A Small Helical Binder on an HNH Endonuclease Surface

A tryptophan on a helix is the most distinctive feature of this site: a broad aromatic side chain, with a phenylalanine and small apolar residues nearby and a group of lysines towards the edge. The target is an HNH endonuclease from Prevotellaceae, and the binder is a minibinder of 86 residues. Every structure and every ranking here comes from computation; nobody has measured binding.

Target sequence, possibly one domain of the protein: MADHQHDPNANNLWTYFQNVINWAITNFDPRHFKKIMKGLDWALYYDMFRDKTLDTVALSRQISTLMRDGDIQRQQGIIPYVLTGDERELDLRAFPDDIKLAVWEEQGHKCAICGKEMDYEFMEGDHITPWKEGGRTVKENCQMLCRECNRRKSDK

Starting binder sequence: QKKKKSIKEIEKIIKEIFEELIKYGKFNPDAFEVLILLYLLFKNGYISPEEFIEILKKFLKVLKNNPGKFDEELRKVKKKYEKKDV

Predicted starting complex, target first:
Amino acid sequence: MADHQHDPNANNLWTYFQNVINWAITNFDPRHFKKIMKGLDWALYYDMFRDKTLDTVALSRQISTLMRDGDIQRQQGIIPYVLTGDERELDLRAFPDDIKLAVWEEQGHKCAICGKEMDYEFMEGDHITPWKEGGRTVKENCQMLCRECNRRKSDK
Amino acid sequence: QKKKKSIKEIEKIIKEIFEELIKYGKFNPDAFEVLILLYLLFKNGYISPEEFIEILKKFLKVLKNNPGKFDEELRKVKKKYEKKDV
């Protein structure tokens, strides 16, 4: 992007523009995904992945599955997620307070891992089976953890 | 025929916009982002060739006549089309 020669700069920008657009529509079929393709930073993802061969059939299959996942709150985050692996892009559904309070009571006000007793305000709801492994946002998959145990679990 | 002529006109105007951005030192990632947004909306059928051409001509007019207002025009267009529900 820093190439600012006269005529070659404008042609370089045009070529880059075309490459970004073509990369996006080749790897993410607009006929199926146009709604979730809106507003994405396509230049960023092109720059990150332009030299990698993407399995477009596998990507399309994965994206289609994710579009039907009821725990995903940010549909526009699906493509960023499949590219980067960052679950934060999905804004996954958190456990509501009524579930978390019930589980906290059932655990005797104690962290499910370390057993330390804490007030509800200092504990966090956690998926026993991670979402990535098929875990759903339901009470039976909820445990309450202290922030330290939750941080340690997320870092693995 | 008519579709190919519209595409060629769109490409011509985008190239002219790039030339003006370089000339006035107004190149920025926001301009590029908005042009990509609009082009994908056009390719996906959310905006017509005529609507896209009108937006591009407005960008070019602002760049040539009052380049200090270009960032404002970009922001207006981004806001309008980023939230377009189709």

The tryptophan is the target's Trp14. In the starting model, the binder's helix 1 covers it with Glu11, Ile14, Lys15 and Phe18, while Ile22 reaches Asn9, Ala10 and Leu13. Helix 2 lies along the target's Phe17, Val20, Ile21 and Trp42 through Phe32, Leu35, Ile36, Tyr39 and Leu40. At the edge, the binder's Leu41, Asn44 and Tyr46 meet the target's Lys34 and Lys38. This design is the first baseline. Each variant is compared with the best design so far, and replaces it only if it ranks higher.

1. The first variant is p.Glu11Gln/p.Asp85Glu. It is less likely to bind, by the model, and the baseline stays. Glu11, on helix 1, lies against the target's Trp14; Asp85, in the C-terminal loop, only grazes Lys38. Glutamine is close to glutamate in size but uncharged, while glutamate at 85 keeps the charge of aspartate on a longer side chain. The variant has no reliable modelled pose, so the contacts offer no explanation for the fall.

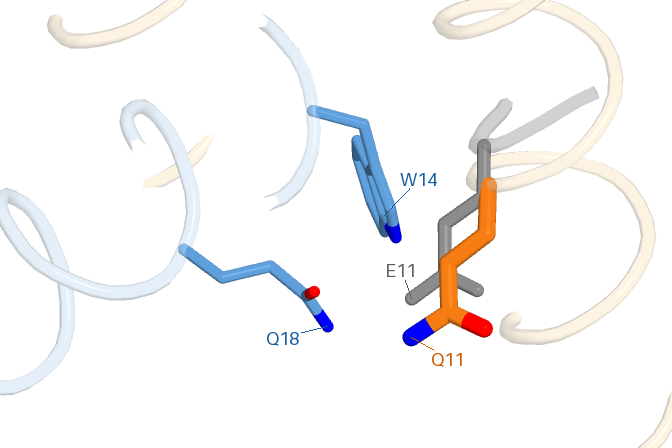
Close-up of p.Glu11Gln near the target's Trp14 and Gln18, with the old side chain in gray, the new one in orange and the target's residues in blue. Dashes in these pictures mark polar contacts in a single prediction; the discussion ignores those that don't recur across predictions.

2. Next comes p.Phe27Ala/p.Lys84Arg, and its predicted affinity falls. The baseline is kept. Phe27 sits in the loop between the first two helices and covers the target's Leu13. Lys84, near the C-terminus, hydrogen-bonds to Lys38 through its backbone, and arginine preserves its positive charge. Alanine is far smaller than phenylalanine, so lost apolar cover over Leu13 may contribute. The new contacts cannot be read with confidence, and the two changes are not separated.

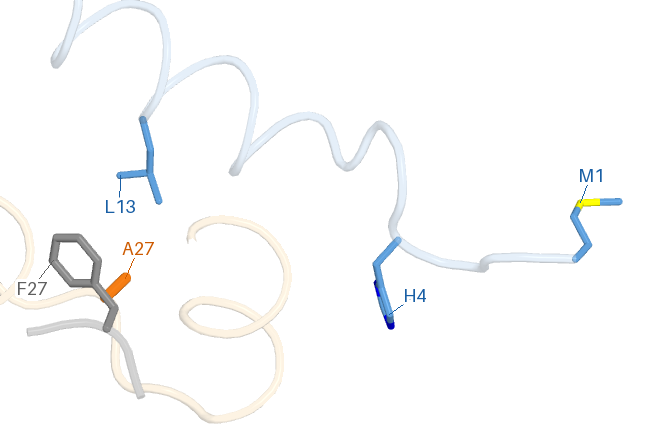
Close-up of p.Phe27Ala, with the target's Met1, His4 and Leu13.

3. The variant p.Phe18Leu/p.Leu41Phe is predicted to weaken binding, so it is not carried forward. Phe18, on helix 1, touches the target's Leu13, Trp14 and Phe17 together. Leu41, on helix 2, rests on Lys38. The first change shortens an apolar side chain and the second enlarges one. A leucine at 18 may fill the space beside three target residues less well than phenylalanine, but the model places neither new side chain reliably.

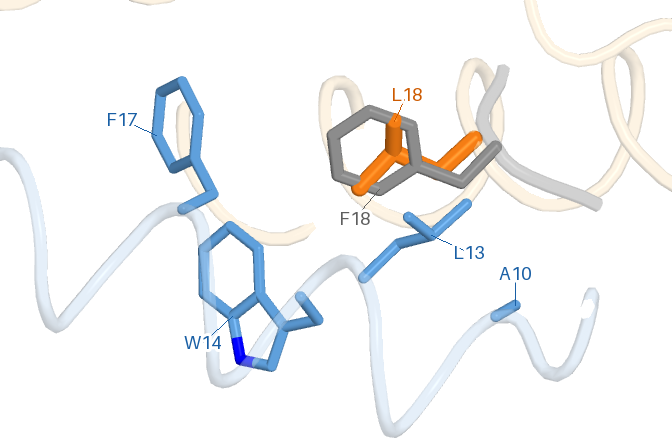
Close-up of p.Phe18Leu, with the target's Ala10, Leu13, Trp14 and Phe17.

4. Three changes come together in p.Ile14Val/p.Phe18Tyr/p.Phe32Leu. Predicted binding is greatly reduced, and the baseline is unchanged. Ile14 and Phe18 on helix 1 both touch the target's Trp14 and Phe17, with Phe18 also on Leu13; Phe32 on helix 2 covers Tyr16 and Phe17. Valine and leucine are smaller than the residues they replace, and tyrosine adds a polar hydroxyl. Altering three neighbors of one apolar patch at once probably disturbs it, though the pose is too uncertain to show how.

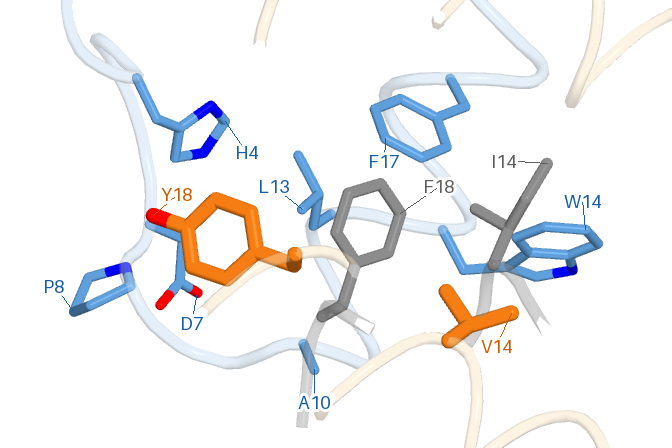
Close-up of p.Phe18Tyr and p.Ile14Val, with the target's His4, Asp7, Pro8, Ala10, Leu13, Trp14 and Phe17.

5. With p.Leu37Met/p.Leu40Lys/p.Tyr46Ser, predicted affinity falls sharply, and the earlier design remains the baseline. Leu37 and Leu40 are on helix 2: the former makes only a glancing contact with the target's Gly39, while the latter lies against Ile21 and Trp42. Tyr46, in the following loop, covers Lys34 and Lys38. Lysine brings a positive charge to position 40, a likely poor match for its apolar neighbors. Serine also removes the tyrosine ring, and without a dependable pose the shares of the three changes stay unknown.

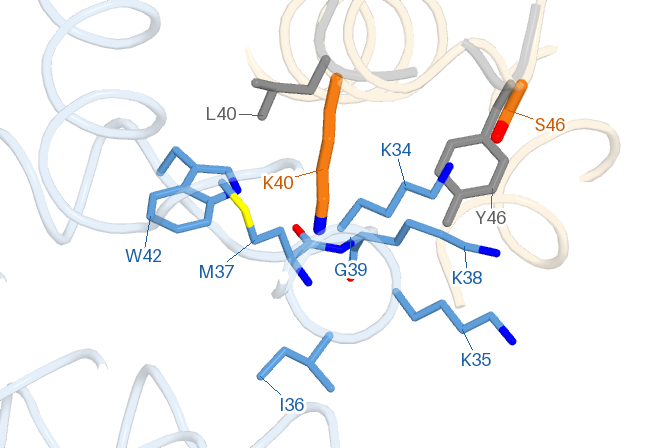
Close-up of p.Leu40Lys and p.Tyr46Ser laid onto the earlier design's pose, with the target's Lys34, Lys35, Ile36, Met37, Lys38, Gly39 and Trp42.

6. The variant p.Ile36Val/p.Lys43Glu is more likely to bind, by the model, and becomes the new baseline. Both residues are on helix 2. Valine, though smaller than isoleucine, keeps all the contacts of position 36: the target's Phe17, Val20, Ile21 and Trp42. Lys43 brushes Ile25, whereas Glu43 makes no steady contact. Exchanging a positive for a negative charge may suit a site that holds several lysines, but this is only an inference. The binder's Phe32 also gains contact with Val20.

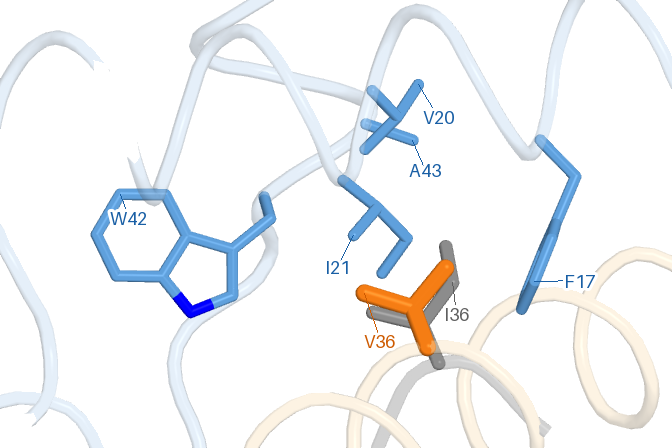
Close-up of p.Ile36Val, with the target's Phe17, Val20, Ile21, Trp42 and Ala43.

7. On this new baseline, p.Lys23Leu/p.Tyr46Ile is much less likely to bind, by the model, and is set aside. Lys23, on helix 1, has no steady contact with the target. Tyr46 does more: it covers Lys34 and Lys38, and its side chain hydrogen-bonds to the backbone of Lys35. Isoleucine is apolar and its side chain cannot make that bond, which may explain part of the loss. The model gives no trustworthy new contacts, and the effect of leucine at 23 is not isolated.

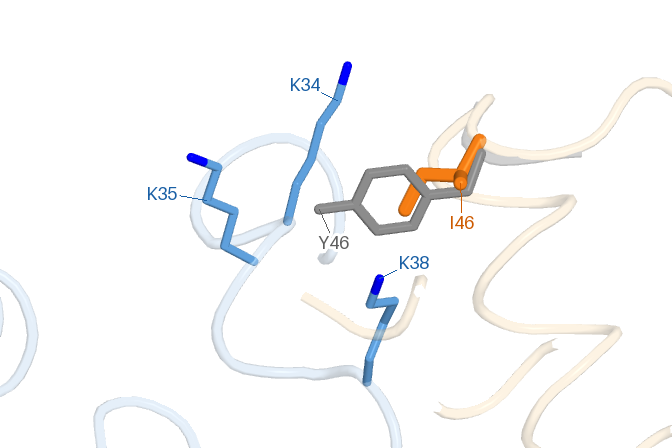
Close-up of p.Tyr46Ile laid onto the earlier design's pose, with the target's Lys34, Lys35 and Lys38.

8. For p.Lys23Glu/p.Glu43Asp/p.Asp85Ser, predicted binding is much reduced. The baseline stands. Lys23 on helix 1 and Glu43 on helix 2 have no steady target contact before the change, and Asp85 in the end loop has only a light one, with Gln76. The changes reverse a charge, shorten an acid and remove a charge, in that order. Contacts this sparse do not account for so large a fall, and the uncertain pose of the variant adds nothing.

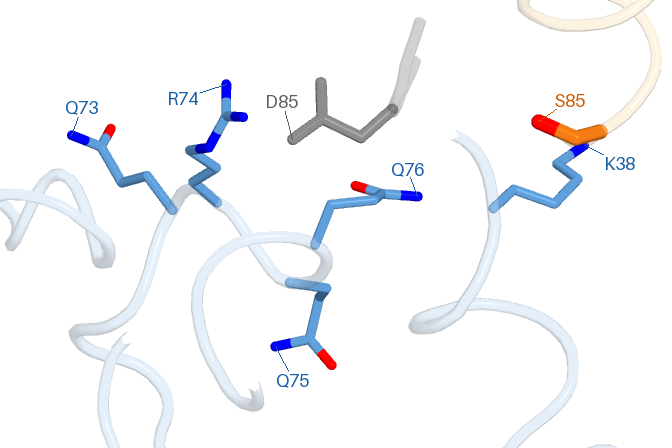
Close-up of p.Asp85Ser laid onto the earlier design's pose, with the target's Lys38, Gln73, Arg74, Gln75 and Gln76.

9. The pair p.Glu11Met/p.Lys15Ala is predicted to weaken binding strongly, leaving the baseline in place. Both positions are on helix 1 and both side chains lie against the target's Trp14. Methionine replaces a charged side chain with an apolar one; alanine removes most of the lysine side chain. With so little left at position 15, Trp14 is probably less well covered. That remains an inference, since the new arrangement is not modelled with confidence and the changes come as a pair.

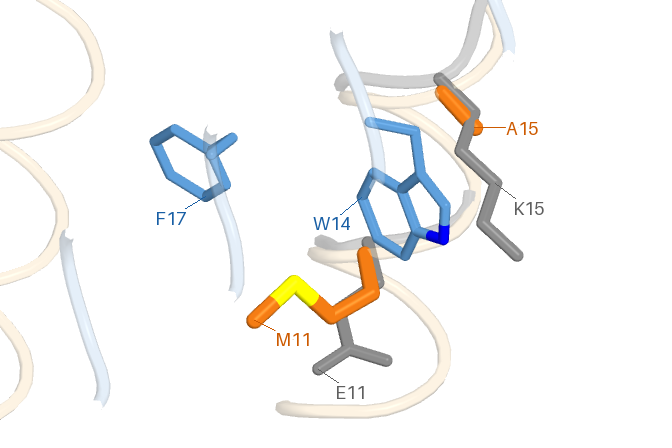
Close-up of p.Glu11Met and p.Lys15Ala, with the target's Trp14 and Phe17.

10. Predicted affinity rises for p.Glu11Asn/p.Asn44Leu, which is adopted as the baseline. On helix 1, asparagine stays against the target's Trp14, as glutamate did. Near the end of helix 2, Leu44 keeps the contacts of Asn44 with Pro30 and Lys34 and adds Met37. An apolar leucine probably suits the proline and methionine better than a polar asparagine does. The gain comes despite losses elsewhere: the binder's Phe32 leaves Ala43, and Val36 leaves Ile21 and Trp42. The share owed to Asn11 is unknown.

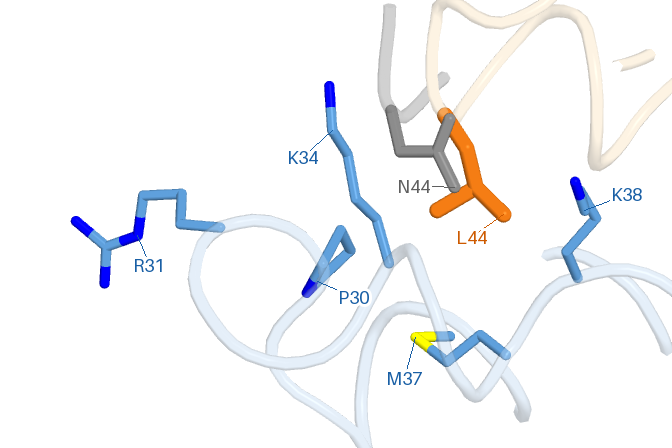
Close-up of p.Asn44Leu, with the target's Pro30, Arg31, Lys34, Met37 and Lys38.

11. The variant p.Lys15Gln/p.Leu37Phe/p.Tyr39Arg is predicted to strengthen binding, and it takes over as the baseline. On helix 1, Gln15 still lies against the target's Trp14 and now also hydrogen-bonds to it. On helix 2, Phe37 rests on Gly39, which Leu37 only grazed; the larger ring may account for this. Arg39 keeps the contacts of Tyr39 with Phe17 and Ile21. Elsewhere, Glu43 gains Ile25 and the backbone of Glu82 bonds to Lys38, while Ile22 loses Asn9 and Val36 loses Val20. The three changes are not separated.

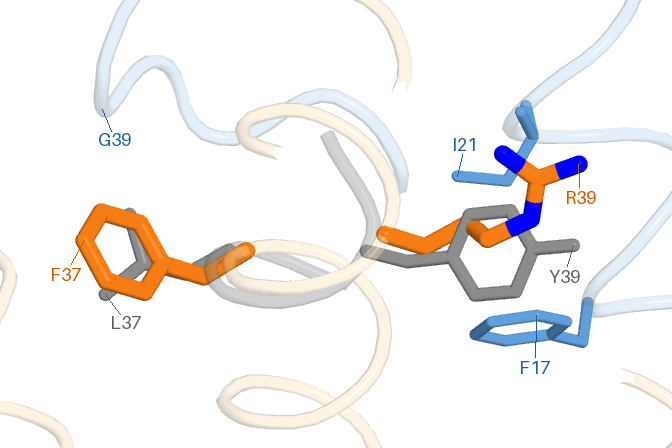
Close-up of p.Tyr39Arg and p.Leu37Phe, with the target's Phe17, Ile21 and Gly39.

12. Measured against that design, p.Leu40Ile/p.Leu44Tyr/p.Glu82Asp is less likely to bind, by the model, and is not kept. On helix 2, Ile40 holds the target's Ile21 but loses Trp42, and Tyr44 holds Pro30 and Met37 but loses Lys34 and Lys38. On helix 4, Asp82 only skims Lys38, without the backbone hydrogen bond of Glu82. These combined losses probably outweigh the contacts gained by Ile22 with Asn9 and by Val36 with Val20 and Ile21.

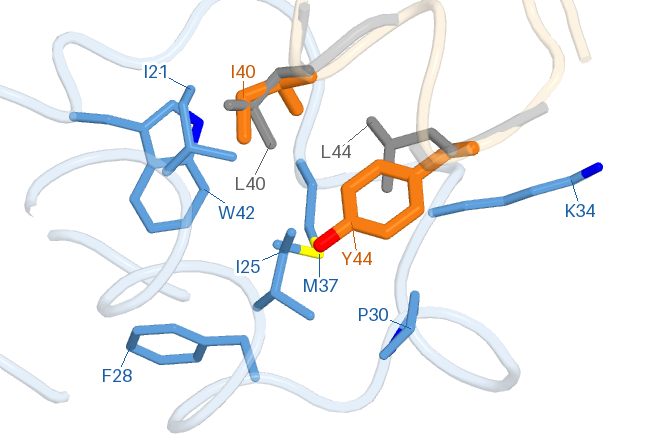
Close-up of p.Leu44Tyr and p.Leu40Ile, with the target's Ile21, Ile25, Phe28, Pro30, Lys34, Met37 and Trp42.

13. Predicted binding is reduced for p.Phe18Met/p.Glu82Met, and the baseline holds. On helix 1, Met18 keeps all three target contacts of Phe18: Leu13, Trp14 and Phe17. The visible difference is at the other end of the binder, where Met82 on helix 4 has no steady contact. The backbone hydrogen bonds of residues 82 and 84 to Lys38 are both gone. Their loss is a more likely cause than the change at 18, though this variant alone cannot settle the matter.

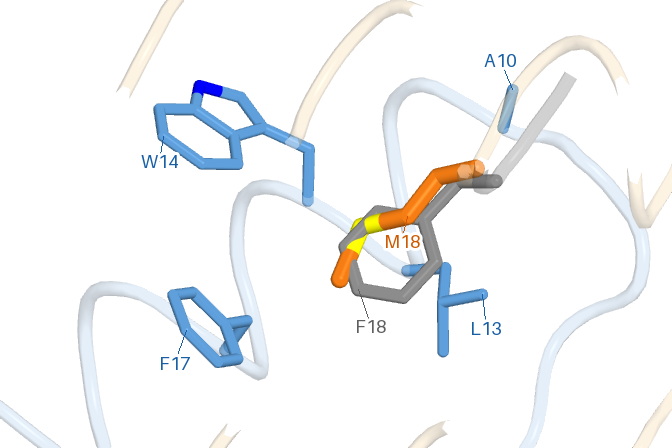
Close-up of p.Phe18Met, with the target's Ala10, Leu13, Trp14 and Phe17.

14. With p.Phe18Val/p.Val36Met, predicted affinity falls by a wide margin, so the baseline does not move. Val18 on helix 1 still touches the target's Leu13 but no longer Trp14 or Phe17. On helix 2, Met36 keeps Phe17 and adds Val20 and Ile21. Valine is much smaller than phenylalanine and is probably too short to serve all three neighbors. The extra contacts of methionine evidently do not rescue the prediction, and whether methionine itself does harm is not shown.

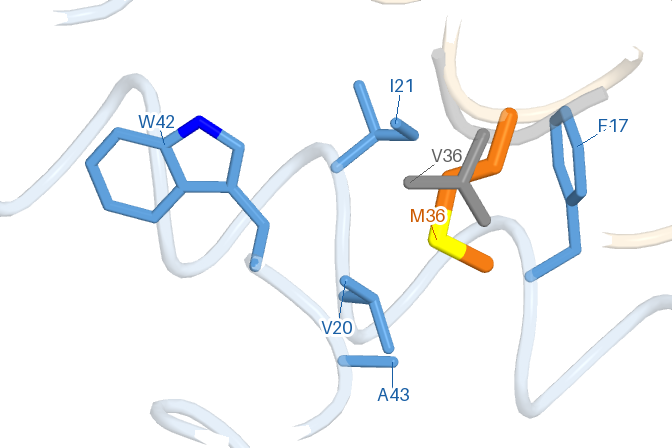
Close-up of p.Val36Met, with the target's Phe17, Val20, Ile21, Trp42 and Ala43.

15. The pair p.Val36Lys/p.Tyr46Asn is much less likely to bind, by the model, and the baseline is retained. Val36, on helix 2, lies against the target's Phe17; Tyr46, in the loop beyond, covers Lys34 and Lys38. Lysine puts a charge where an apolar side chain meets an aromatic ring, a likely mismatch. Asparagine is smaller than tyrosine and has no ring to lay over the lysines. Neither new side chain has a reliable position, so the damage cannot be divided between them.

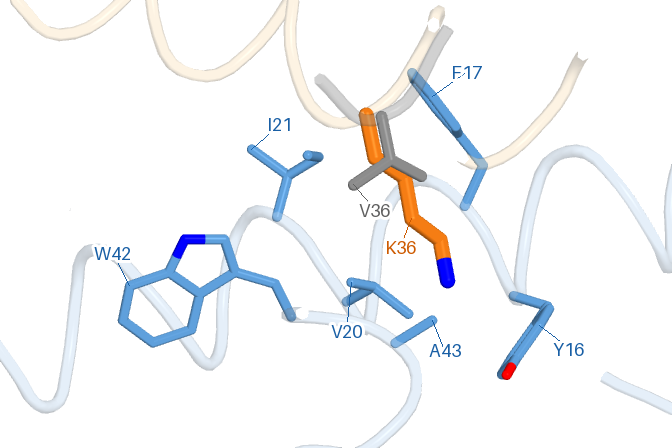
Close-up of p.Val36Lys laid onto the earlier design's pose, with the target's Tyr16, Phe17, Val20, Ile21, Trp42 and Ala43.

16. For p.Phe18Met/p.Glu19Arg, predicted binding is essentially unchanged, and the baseline is kept. Both residues are on helix 1. Met18 again touches the target's Leu13, Trp14 and Phe17, and Arg19 stays on Ala10, as Glu19 did, despite the reversed charge. Ile22 also regains Asn9. Methionine is long and apolar, which may let it stand in for phenylalanine here. A small cost at one position hidden by a small gain at the other is still possible.

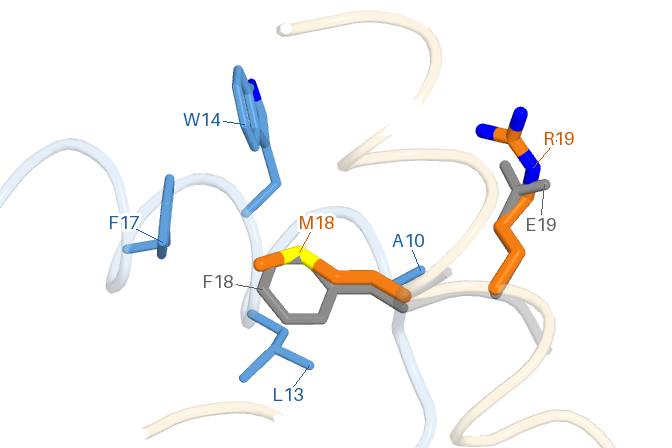
Close-up of p.Phe18Met and p.Glu19Arg, with the target's Ala10, Leu13, Trp14 and Phe17.

17. The variant p.Gln15Ile/p.Phe32Leu/p.Leu35Ala is predicted to weaken binding severely, and it is dropped. On helix 1, Ile15 touches the target's His6 and Trp14 but loses the hydrogen bond to Trp14. On helix 2, Leu32 keeps Tyr16 and Phe17 but gives up Met1 and Leu13, while Ala35 remains on Phe17 with a much smaller side chain. Less apolar bulk on helix 2 is a plausible reason. Ile22 gains Asn9, but Glu43 loses Ile25 and Tyr46 loses Lys34.

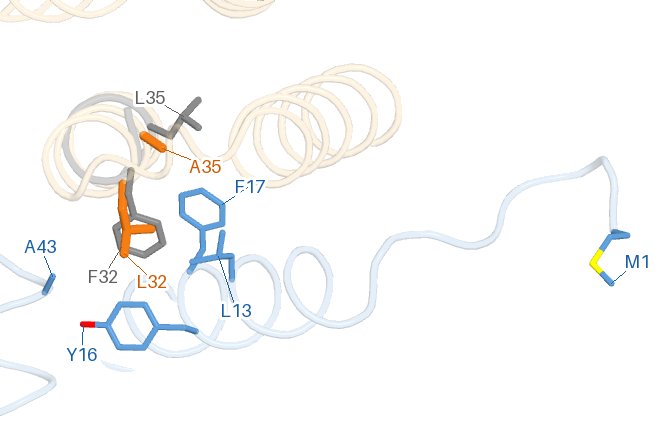
Close-up of p.Phe32Leu and p.Leu35Ala, with the target's Met1, Leu13, Tyr16, Phe17 and Ala43.

18. In p.Leu44Tyr/p.Tyr46Glu, predicted affinity falls, and the baseline stays as it is. Tyr44, on helix 2, keeps the target's Pro30, Lys34 and Met37 but loses Lys38. Glu46, in the loop, exchanges the packing of Tyr46 for salt bridges with Lys34 and Lys38. Opposite charges suit each other, yet these bridges seem not to repay what is lost, including the backbone hydrogen bond from Glu82 to Lys38. Val36 gains Val20 and Ile21, again without lifting the prediction.

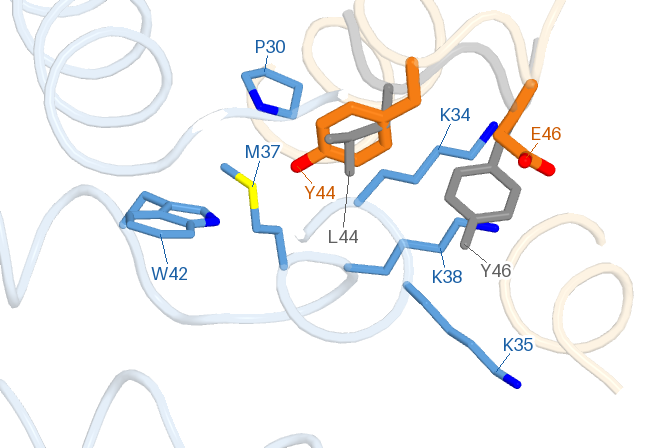
Close-up of p.Leu44Tyr and p.Tyr46Glu, with the target's Pro30, Lys34, Lys35, Met37, Lys38 and Trp42.

The best design overall is therefore the baseline set by the eleventh variant. It differs from the start by p.Glu11Asn/p.Lys15Gln/p.Ile36Val/p.Leu37Phe/p.Tyr39Arg/p.Lys43Glu/p.Asn44Leu. It is far more likely to bind than the starting design, by the model, and its interface is modelled with confidence.

Final binder sequence: QKKKKSIKEINKIIQEIFEELIKYGKFNPDAFEVLVFLRLLFELGYISPEEFIEILKKFLKVLKNNPGKFDEELRKVKKKYEKKDV

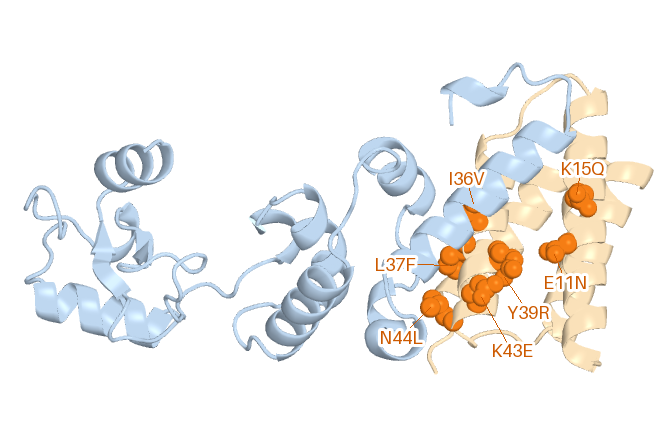
The whole final complex, with the target in pale blue, the binder in pale orange and the side chains that differ from the start as orange spheres.

What this target wants, as far as the predictions show, is an apolar core with selected polar contacts around it. All the variants change two or three residues together, so each lesson about a single position is tentative. Around the target's Trp14 and Phe17, the predictions favor a large apolar side chain at binder position 18: phenylalanine, with methionine a possible substitute, whereas leucine, valine and tyrosine appear only in variants that fall. Phenylalanine at 32 looks valuable too, since both variants with leucine there drop sharply. Beside Trp14, glutamine at 15 and asparagine at 11 belong to improved designs; alanine or isoleucine at 15, and glutamine or methionine at 11, do not.

Along helix 2, the predictions favor valine at 36 and leucine at 40 and 44. Lysine at 36 or 40 is best avoided, as is tyrosine at 44, which accompanies a fall both times. Phenylalanine at 37, arginine at 39 and glutamate at 43 come with gains, but none is tested alone. Near the target's Lys34 and Lys38, tyrosine at 46 is the safest choice: serine, isoleucine, asparagine and glutamate all appear in weaker predictions. Glutamate at 82 is also worth keeping, because its backbone bond to Lys38 is missing from each variant that changes it. Extra contacts, even salt bridges, are no guarantee of a better prediction if the apolar core or these edge contacts are lost.